Side-chain swaps in a minibinder against the toxin CcdB

The target is the toxin CcdB from Roseobacteraceae.

Target sequence: MAQYRVYRLQGGELVLDLQTDMIATSTRIVARLVPPEEVGPALKDATPILRVDGRPMLLLTTHMAAVPGAILQDEVQDLSGDSYTILRAVDMVFTGI

Starting binder sequence: MSAFEKLRDKGLKLIEEAEKKLGRPFSDELVRQIRVQMGGHLRMFAAGEITEEEAVAEFREIIEAAVKYAKNN

Predicted starting complex, target first:
């Protein structure tokens, strides 16, 4: 498991791993990736769109969770090339903007 | 001040205290990553998923890990 990797969970959900290797803690911070058609317009305006397997997906930074690293086994993509966009969106959670 | 803002400010204070104890500031990149990790727990607190006490415990774990990284790098 590594930061900016996309994992498919046992239930079929996609999550983006947000945990840096610089900070080793008991859980990993992740955010769900969902198809834009599954969310309402207000949420679409608050979240960046990332391409996963050629499909547009919304990164739900407003729904971050802490999960055990053990469930992050099925890596499906590396989004480290989008790290600037991802970090900027996630930092807005901390600032409350 | 809102409960969210109070808890966020507590996280910022913990960073400052850790830098003083370390004797130098964390790198800008490390601070950004600390904020990502703290932000996740802040969001869970704001949603009522964890208590303030639980969020502060996670902040302390994050800081401990960051200090360990900074000492080795």
């Amino acid at each position: 498991m590594a930061q900016y990797r996309v994992y498919r969970l046992q239930g079929g959900e996609l999550v983006l791993d947000l945990q840096t290797d610089m900070i080793a803690t008991s859980t990993r911070i992740v955010a769900r990736l969902v198809p834009p058609e599954e969310v309402g317009p207000a949420l679409k305006d608050a979240t960046p769109i990332l391409r996963v397997d050629g499909r547009p997906m919304l990164l739900l930074t407003t729904h971050m969770a802490a999960v055990p690293g053990a469930i992050l086994q099925d890596e499906v993509q590396d989004l480290s090339g989008d790290s600037y966009t991802i970090l900027r969106a996630v930092d807005m959670v901390f600032t409350g903007i | 001040m809102s409960a969210f803002e109070k808890l966020r400010d507590k996280g910022l204070k913990l960073i400052e205290e850790a830098e003083k104890k370390l004797g130098r500031p964390f790198s800008d990149e490390l601070v950004r990553q600390i904020r990502v990790q703290m932000g996740g727990h802040l969001r869970m607190f704001a949603a009522g998923e964890i208590t303030e006490e639980e969020a502060v415990a996670e902040f302390r774990e994050i800081i401990e890990a960051a200090v360990k990284y900074a000492k080795n790098n």

All structures and binding changes described here are computed predictions, not laboratory measurements.

Trial 1 makes the swaps Leu12Phe and Met44Phe in the starting binder, and the variant ranks far worse. Phe12 rests against the target's Phe94, as the leucine does. Phe44 keeps the methionine's contacts with target Ala65 and Ala66 and also reaches Ile29 and Met64. A rigid ring may fit less easily than a flexible chain, though either swap could be responsible. The starting design remains the current lead.

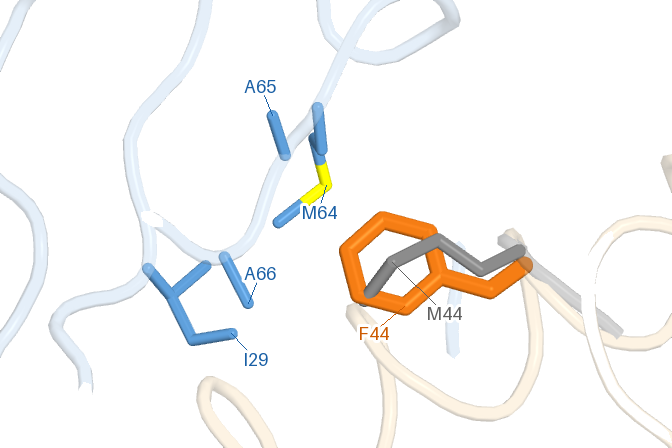
Met44Phe near target Ile29, Met64, Ala65 and Ala66, with the old side chain gray, the new one orange and target residues blue. Dashes in these pictures mark polar contacts in a single prediction; a bond that most other predictions lack is treated as absent in the text.

Trial 2 pairs Gln33Leu with Val36Ile in the binder's second helix. The predicted loss is large, and both are dropped. In the lead, Gln33 hydrogen-bonds to target Gln3 and lies against Thr20, while Val36 meets target Val90. Leucine cannot make that bond and isoleucine needs more room, but the variant cannot be placed reliably on the target, so these explanations remain guesses.

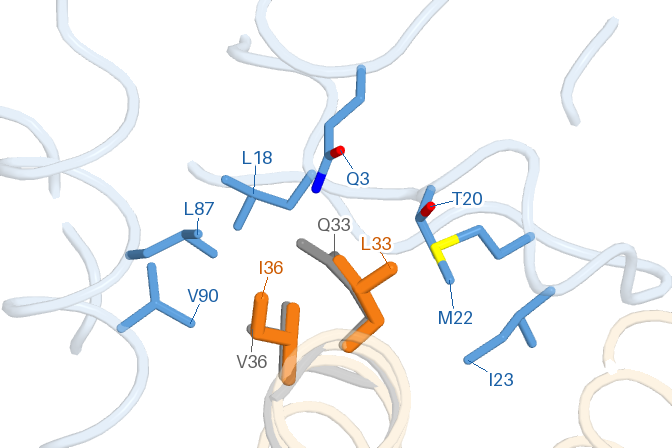
Gln33Leu and Val36Ile laid onto the lead's pose, near target Gln3, Thr20 and Val90.

Trial 3 introduces Gly39Leu, also in the second helix, and predicted affinity is higher. Glycine, with no side chain, only grazes the target's Met64, Val93 and Phe94. Leucine settles against these residues, and binder Val36 gains contact with target Leu18. The likely benefit is a hydrophobic gap filled by a residue that also suits a helix better than glycine. This variant becomes the current lead.

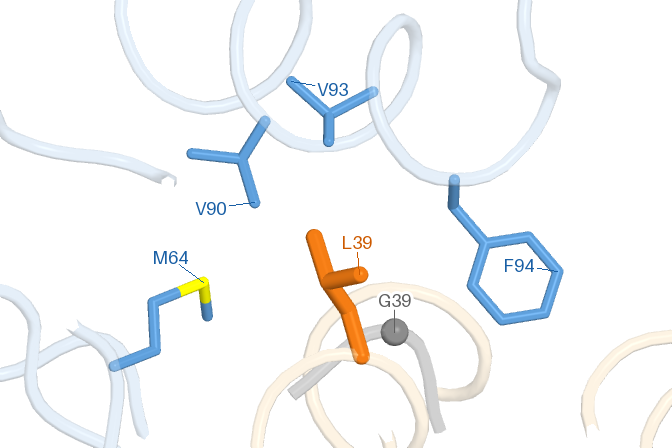
Gly39Leu beside target Met64, Val90, Val93 and Phe94.

Trial 4 combines His41Phe and Phe45Trp. The pair ranks better and is carried forward. His41 lies against target Ile29, and phenylalanine extends that contact to target Ala66, plausibly because a nonpolar ring suits these aliphatic neighbors. Binder Arg8 also gains a hydrogen bond to the backbone of target Phe94. Neither residue at position 45 makes lasting contact with the target, although an indirect contribution from tryptophan cannot be excluded.

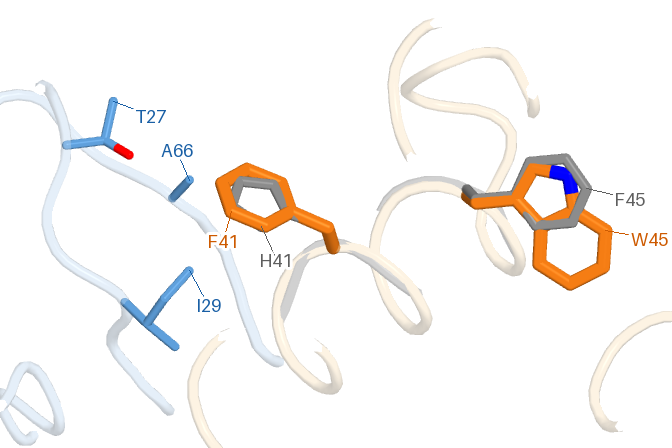
His41Phe and Phe45Trp with target Thr27, Ile29 and Ala66.

Trial 5 brings together Ile34Ser, Gly40Ala, Leu42Gln and Tyr69Ile. The calculation strongly disfavors the set, and the lead stands. In the lead, Ile34, Leu42 and Tyr69 cover the target's Ile23, Phe94 and Met22, respectively, while Gly40 skims target Ile29 and Met64. Serine and glutamine would put polar groups against hydrophobic surfaces, a plausible cost, but no dependable complex emerges to test the idea.

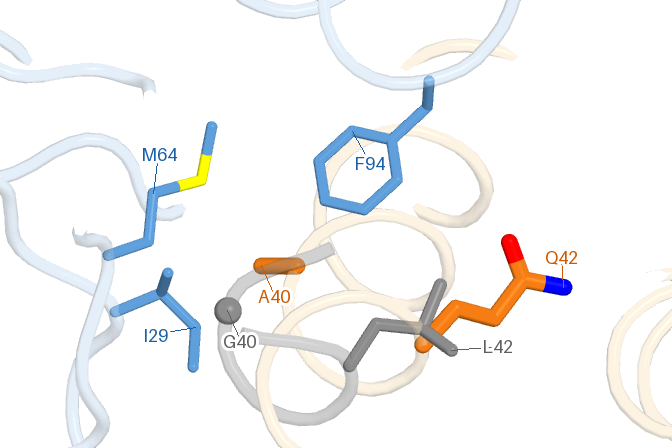
Gly40Ala and Leu42Gln near target Ile29, Met64 and Phe94.

Trial 6 tries Arg8Trp with Met44Phe, and predicted affinity is much lower. Both are discarded. Arg8, in the binder's first helix, lies along target Phe94 and hydrogen-bonds to its backbone, an arrangement tryptophan is unlikely to reproduce. Phenylalanine again replaces the methionine over target Ala65 and Ala66. The variant's position is uncertain, and although Met44Phe recurs from trial 1, it has had a companion each time.

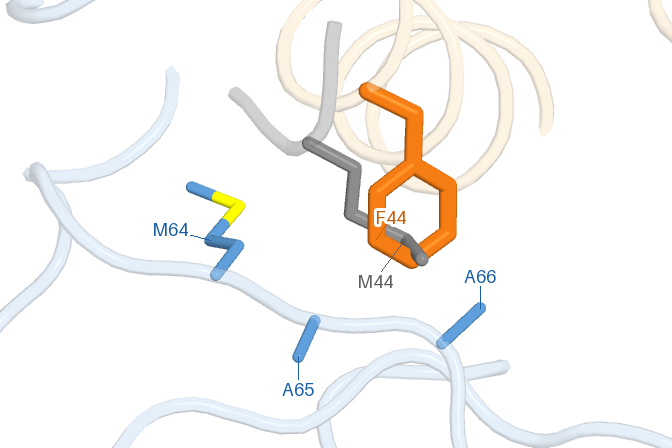
Met44Phe beside target Met64, Ala65 and Ala66.

Trial 7 makes the swaps Ser2Thr, Lys20Arg, Arg43Thr and Ala46Thr, for a predicted gain that gives a new current lead. Of these positions, only 43 steadily touches the target. Arginine there hydrogen-bonds to the backbone of target Thr61 and contacts Thr62 and Met64. Threonine bonds instead to the Met64 backbone and contacts Thr62 and His63. Binder Ala47 and Glu49 now meet target His63 too, Glu49 with a hydrogen bond, while binder Arg32 and Val36 lose target Leu87 and Leu18. A shorter side chain may let this end of the helix approach His63, but the credit belongs to the set.

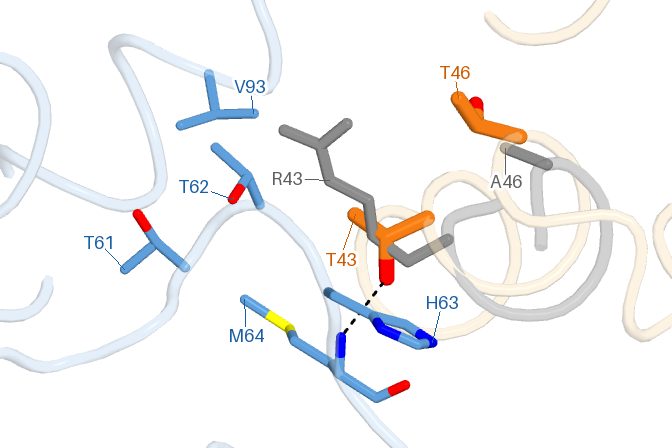
Arg43Thr and Ala46Thr with target Thr61, Thr62, His63 and Met64.

Trial 8 tests Tyr69Ile alone, in the binder's third helix. It ranks worse and is not kept. Isoleucine still touches target Met22, but binder Glu29 and Leu30 lose that residue, and binder Ile34 loses target Ile23. Binder Val36 regains target Leu18, evidently without compensating. The broad tyrosine ring may help seat its neighbors around Met22 and Ile23.

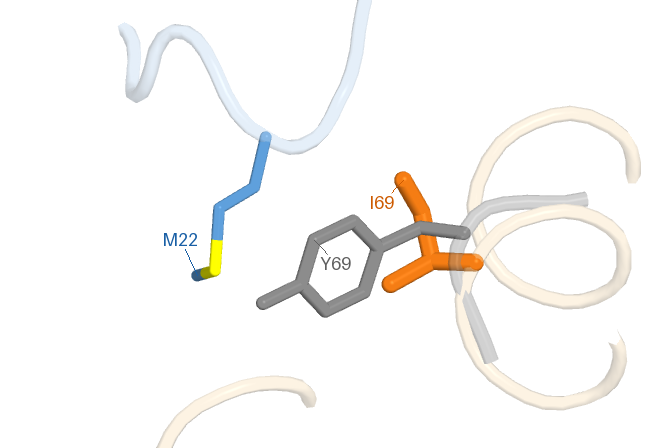
Tyr69Ile beside target Met22.

In trial 9, Leu12Val is predicted to be tolerated, with essentially no change in rank. The smaller valine still reaches target Phe94, suggesting some latitude in size here. Elsewhere, binder Glu61 loses its hydrogen bond to target Ser26 without evident cost. The lead keeps leucine.

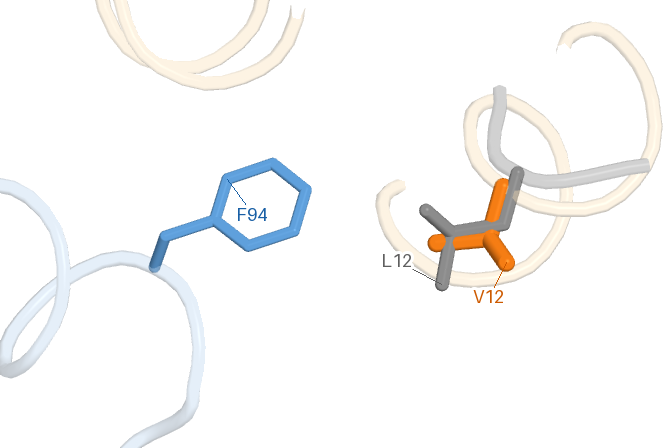
Leu12Val beside target Phe94.

Trial 10 combines Arg8Asp, Glu29Leu, Gln33Val and Arg35Leu, which are predicted to be severely damaging and are set aside. In the lead, Arg8 hydrogen-bonds to the backbone of target Phe94 and Thr95, and Gln33 to target Gln3. Glu29 touches target Met22, and Arg35 lies along Phe94. Aspartate and valine cannot donate the corresponding hydrogen bonds, and losing both arginines makes the binder more negative near target Asp91. Either change could matter, but the modelled complex is too uncertain to say.

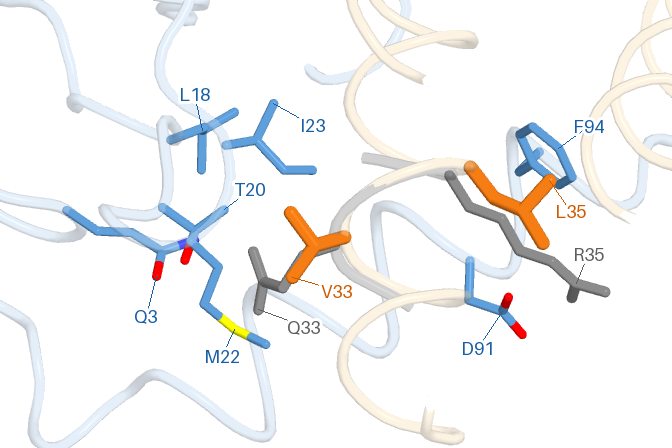
Gln33Val and Arg35Leu laid onto the lead's pose, near target Gln3, Thr20, Asp91 and Phe94.

Trial 11 introduces Arg8Lys, Leu12Met, Leu39Phe and Ala66Glu. This variant ranks far worse, leaving the lead in place. Lysine keeps the charge of Arg8 but lacks its forked hydrogen-bonding group, and methionine alters the contact with target Phe94. Phenylalanine may overfill the space Leu39 occupies among target Met64, Val90, Val93 and Phe94, while glutamate brings a charge near target Ile23. With no reliable placement, none can be singled out.

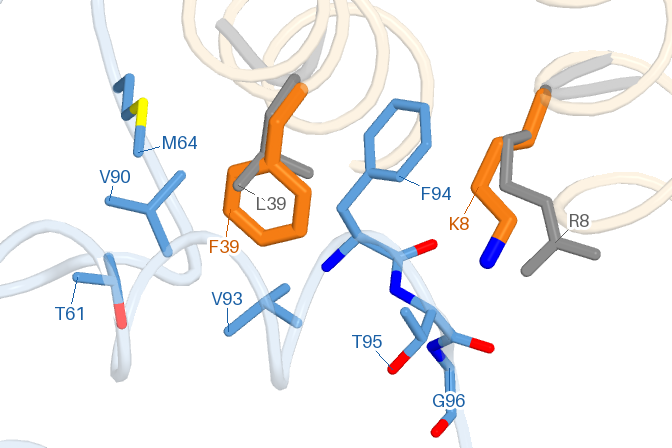
Leu39Phe and Arg8Lys laid onto the lead's pose, near target Met64, Val90, Val93, Phe94 and Thr95.

Trial 12 makes the swaps Arg8Asn, Met44Tyr, Glu49Asn and Tyr69Met. A large predicted loss follows, and none is retained. The original residues serve separate parts of the target: Phe94 and Thr95, Ala65 and Ala66, His63, and Met22, respectively. The shorter asparagines may fall short of their hydrogen-bond partners, and position 44 again receives a ring. The new contacts cannot be modelled with confidence, so the cause stays open.

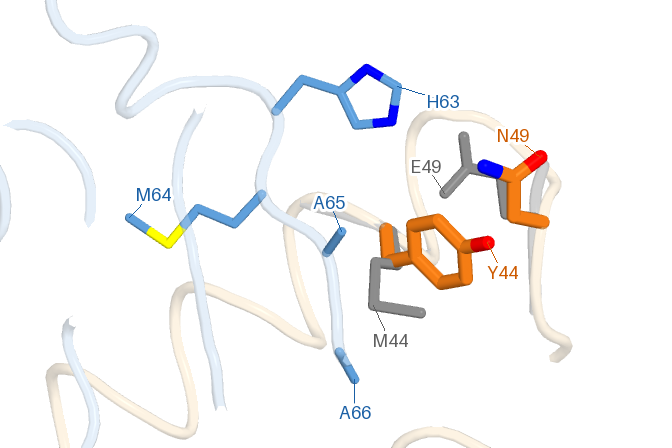
Met44Tyr and Glu49Asn laid onto the lead's pose, near target His63, Met64, Ala65 and Ala66.

Trial 13 tests Ala66Ser in the binder's third helix, and predicted affinity is about the same. Both small side chains only brush target Ile23, so the added hydroxyl probably has little to affect. Binder Ala65 gains contact with target Ala24, while binder Gln37 loses target Ile29. Alanine stays.

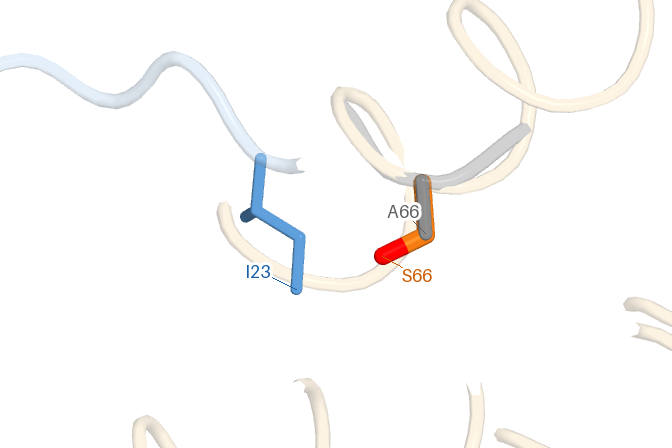
Ala66Ser near target Ile23.

Trial 14 makes Met44Phe on its own. It ranks far worse and is dropped. The ring keeps target Ala65 and Ala66 and adds Met64, but binder Thr43 loses its hydrogen bond to the Met64 backbone, and both Thr43 and binder Ala47 leave target His63. The ring seems to displace the neighboring stretch of helix, so an added contact at one position costs contacts at others. This swap could by itself account for trials 1 and 6.

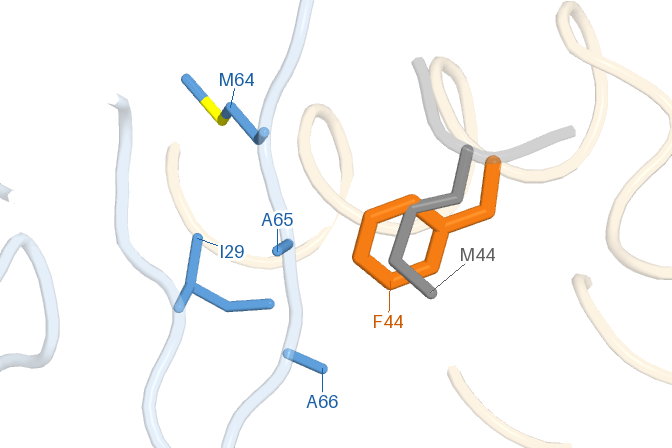
Met44Phe among target Ile29, Met64, Ala65 and Ala66.

Trial 15 changes the second helix with Gln37His, Gly40Ile, Phe41Arg and Thr43Ile. Predicted affinity is far lower, and the lead is unchanged. His37 keeps the glutamine's hydrogen bond to target Gln19 but not the one to the Leu18 backbone. Arg41 scarcely reaches target Ile29, and Ile43 has no hydroxyl to bond with the target's Met64 backbone. Ile40 presses on target Ile29, Met64, Ala65 and Ala66, while binder Met44 loses those alanines and binder Leu39 loses target Val90. Bulk at position 40 may wedge the helix away, though the other swaps offer explanations too.

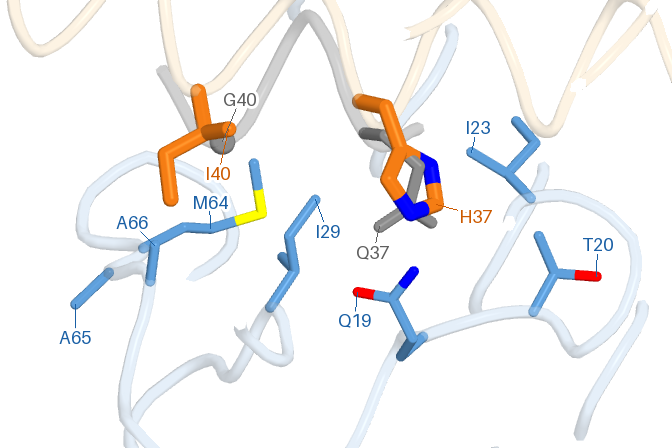
Gln37His and Gly40Ile with target Gln19, Ile23, Ile29, Met64, Ala65 and Ala66.

Trial 16 tries Arg8Thr, which is disfavored by the calculation and not kept. Threonine still touches target Phe94, but the hydrogen bonds to the Phe94 and Thr95 backbone disappear, as does the contact of binder Gln37 with target Ile29. Arginine's reach and hydrogen-bonding head appear to matter, consistent with the losses in every combination that replaces it.

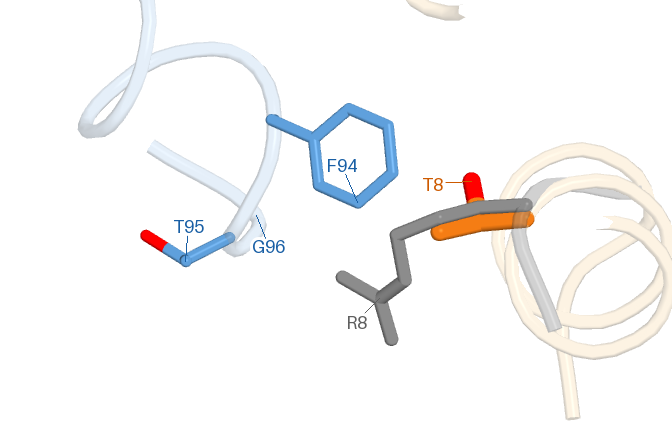
Arg8Thr beside target Phe94, Thr95 and Gly96.

Trial 17 pairs Thr2Ser with Lys21Arg, giving neither a predicted gain nor a loss. These conservative swaps make no lasting target contact. Elsewhere, binder Gln37 loses its hydrogen bonds to target Leu18 and Gln19, and binder Ile62 leaves target Ile23, while binder Val36 and Ala66 gain Leu18 and Ile23, respectively. The swaps do not readily explain these shifts, and the lead stays as it is.

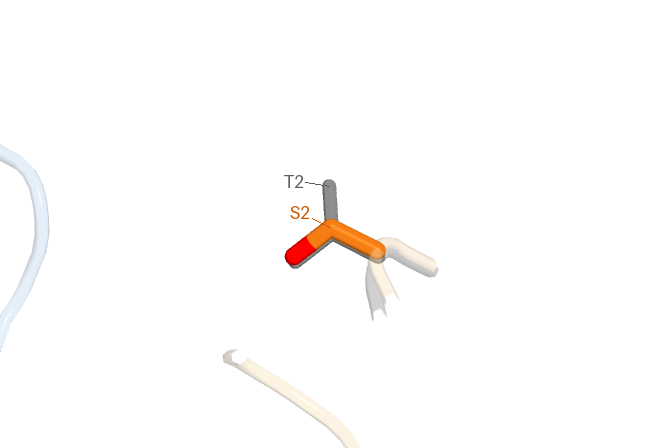
Thr2Ser, with no target residue close enough to be drawn.

Trial 18 introduces Phe4Tyr in the first helix, and it ranks level with the current lead. Phenylalanine makes only glancing contact with target Val93 and Phe94. Tyrosine rests on Phe94 and hydrogen-bonds to the backbone of both, but binder Arg8 gives up its own bond to Phe94. The side chains may compete for the same backbone, cancelling any benefit. The swap is not adopted.

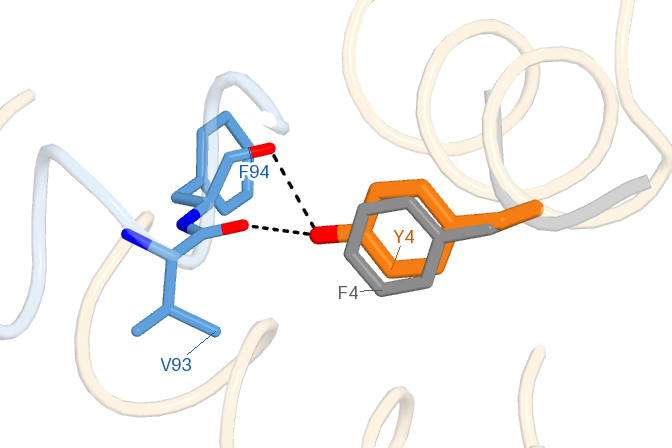
Phe4Tyr beside target Val93 and Phe94.

Trial 19 combines Glu49Thr and Glu61Tyr, and the result is a predicted loss. Thr49, in the loop after the second helix, no longer holds target His63, and binder Thr43 and Ala47 lose that residue too. Tyr61 still touches target Thr25 but lacks the glutamate's hydrogen bond to Ser26, and binder Ala65 leaves target Ile23. Since the Ser26 bond also vanishes harmlessly in trial 9, release of His63 is the likelier cause, though unproven. Neither swap is kept.

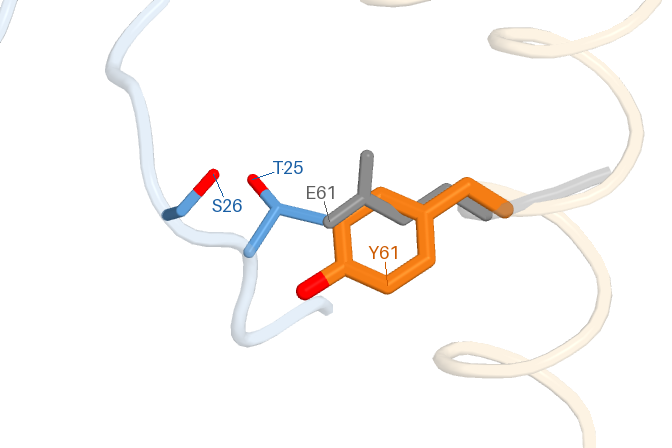
Glu61Tyr beside target Thr25 and Ser26.

The best design is therefore the lead from trial 7, carrying Ser2Thr, Lys20Arg, Gly39Leu, His41Phe, Arg43Thr, Phe45Trp and Ala46Thr. It ranks far better than the start, and its interface is predicted with confidence.

Final binder sequence: MTAFEKLRDKGLKLIEEAERKLGRPFSDELVRQIRVQMLGFLTMWTAGEITEEEAVAEFREIIEAAVKYAKNN

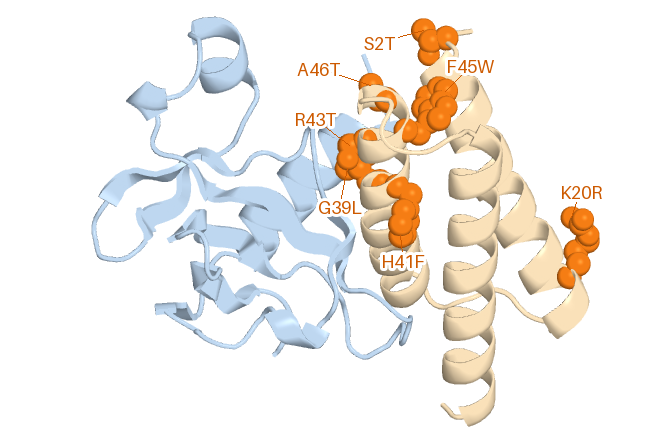
The whole final complex, with the target pale blue, the binder pale orange and side chains that differ from the start as orange spheres.

Against this target, the predictions favor hydrophobic cover around its Phe94. Binder Leu39 fills the space bounded by target Met64, Val90, Val93 and Phe94, supported by binder Leu12, Met38 and Leu42, with valine tolerated at position 12. The target's Met22 and Ile23 form another nonpolar patch, covered by binder Leu30, Ile34, Ile62 and Tyr69, where tyrosine is preferred to isoleucine. Near target Ile29, Ala65 and Ala66, the favored arrangement is a nonpolar ring at binder position 41, flexible methionine at 44 and probably little bulk at 40.

Polar side chains are favored where they reach a partner: binder Arg8 at the backbone of target Phe94 and Thr95 and, on evidence from combined swaps, binder Thr43 at the Met64 backbone and Glu49 at His63. Binder Gln33 and Gln37 supply further hydrogen bonds, though neither is tested alone. The predictions argue against a ring at position 44, a short residue at 8 and, less certainly, polar groups on the hydrophobic patches or any added contact that displaces its neighbors.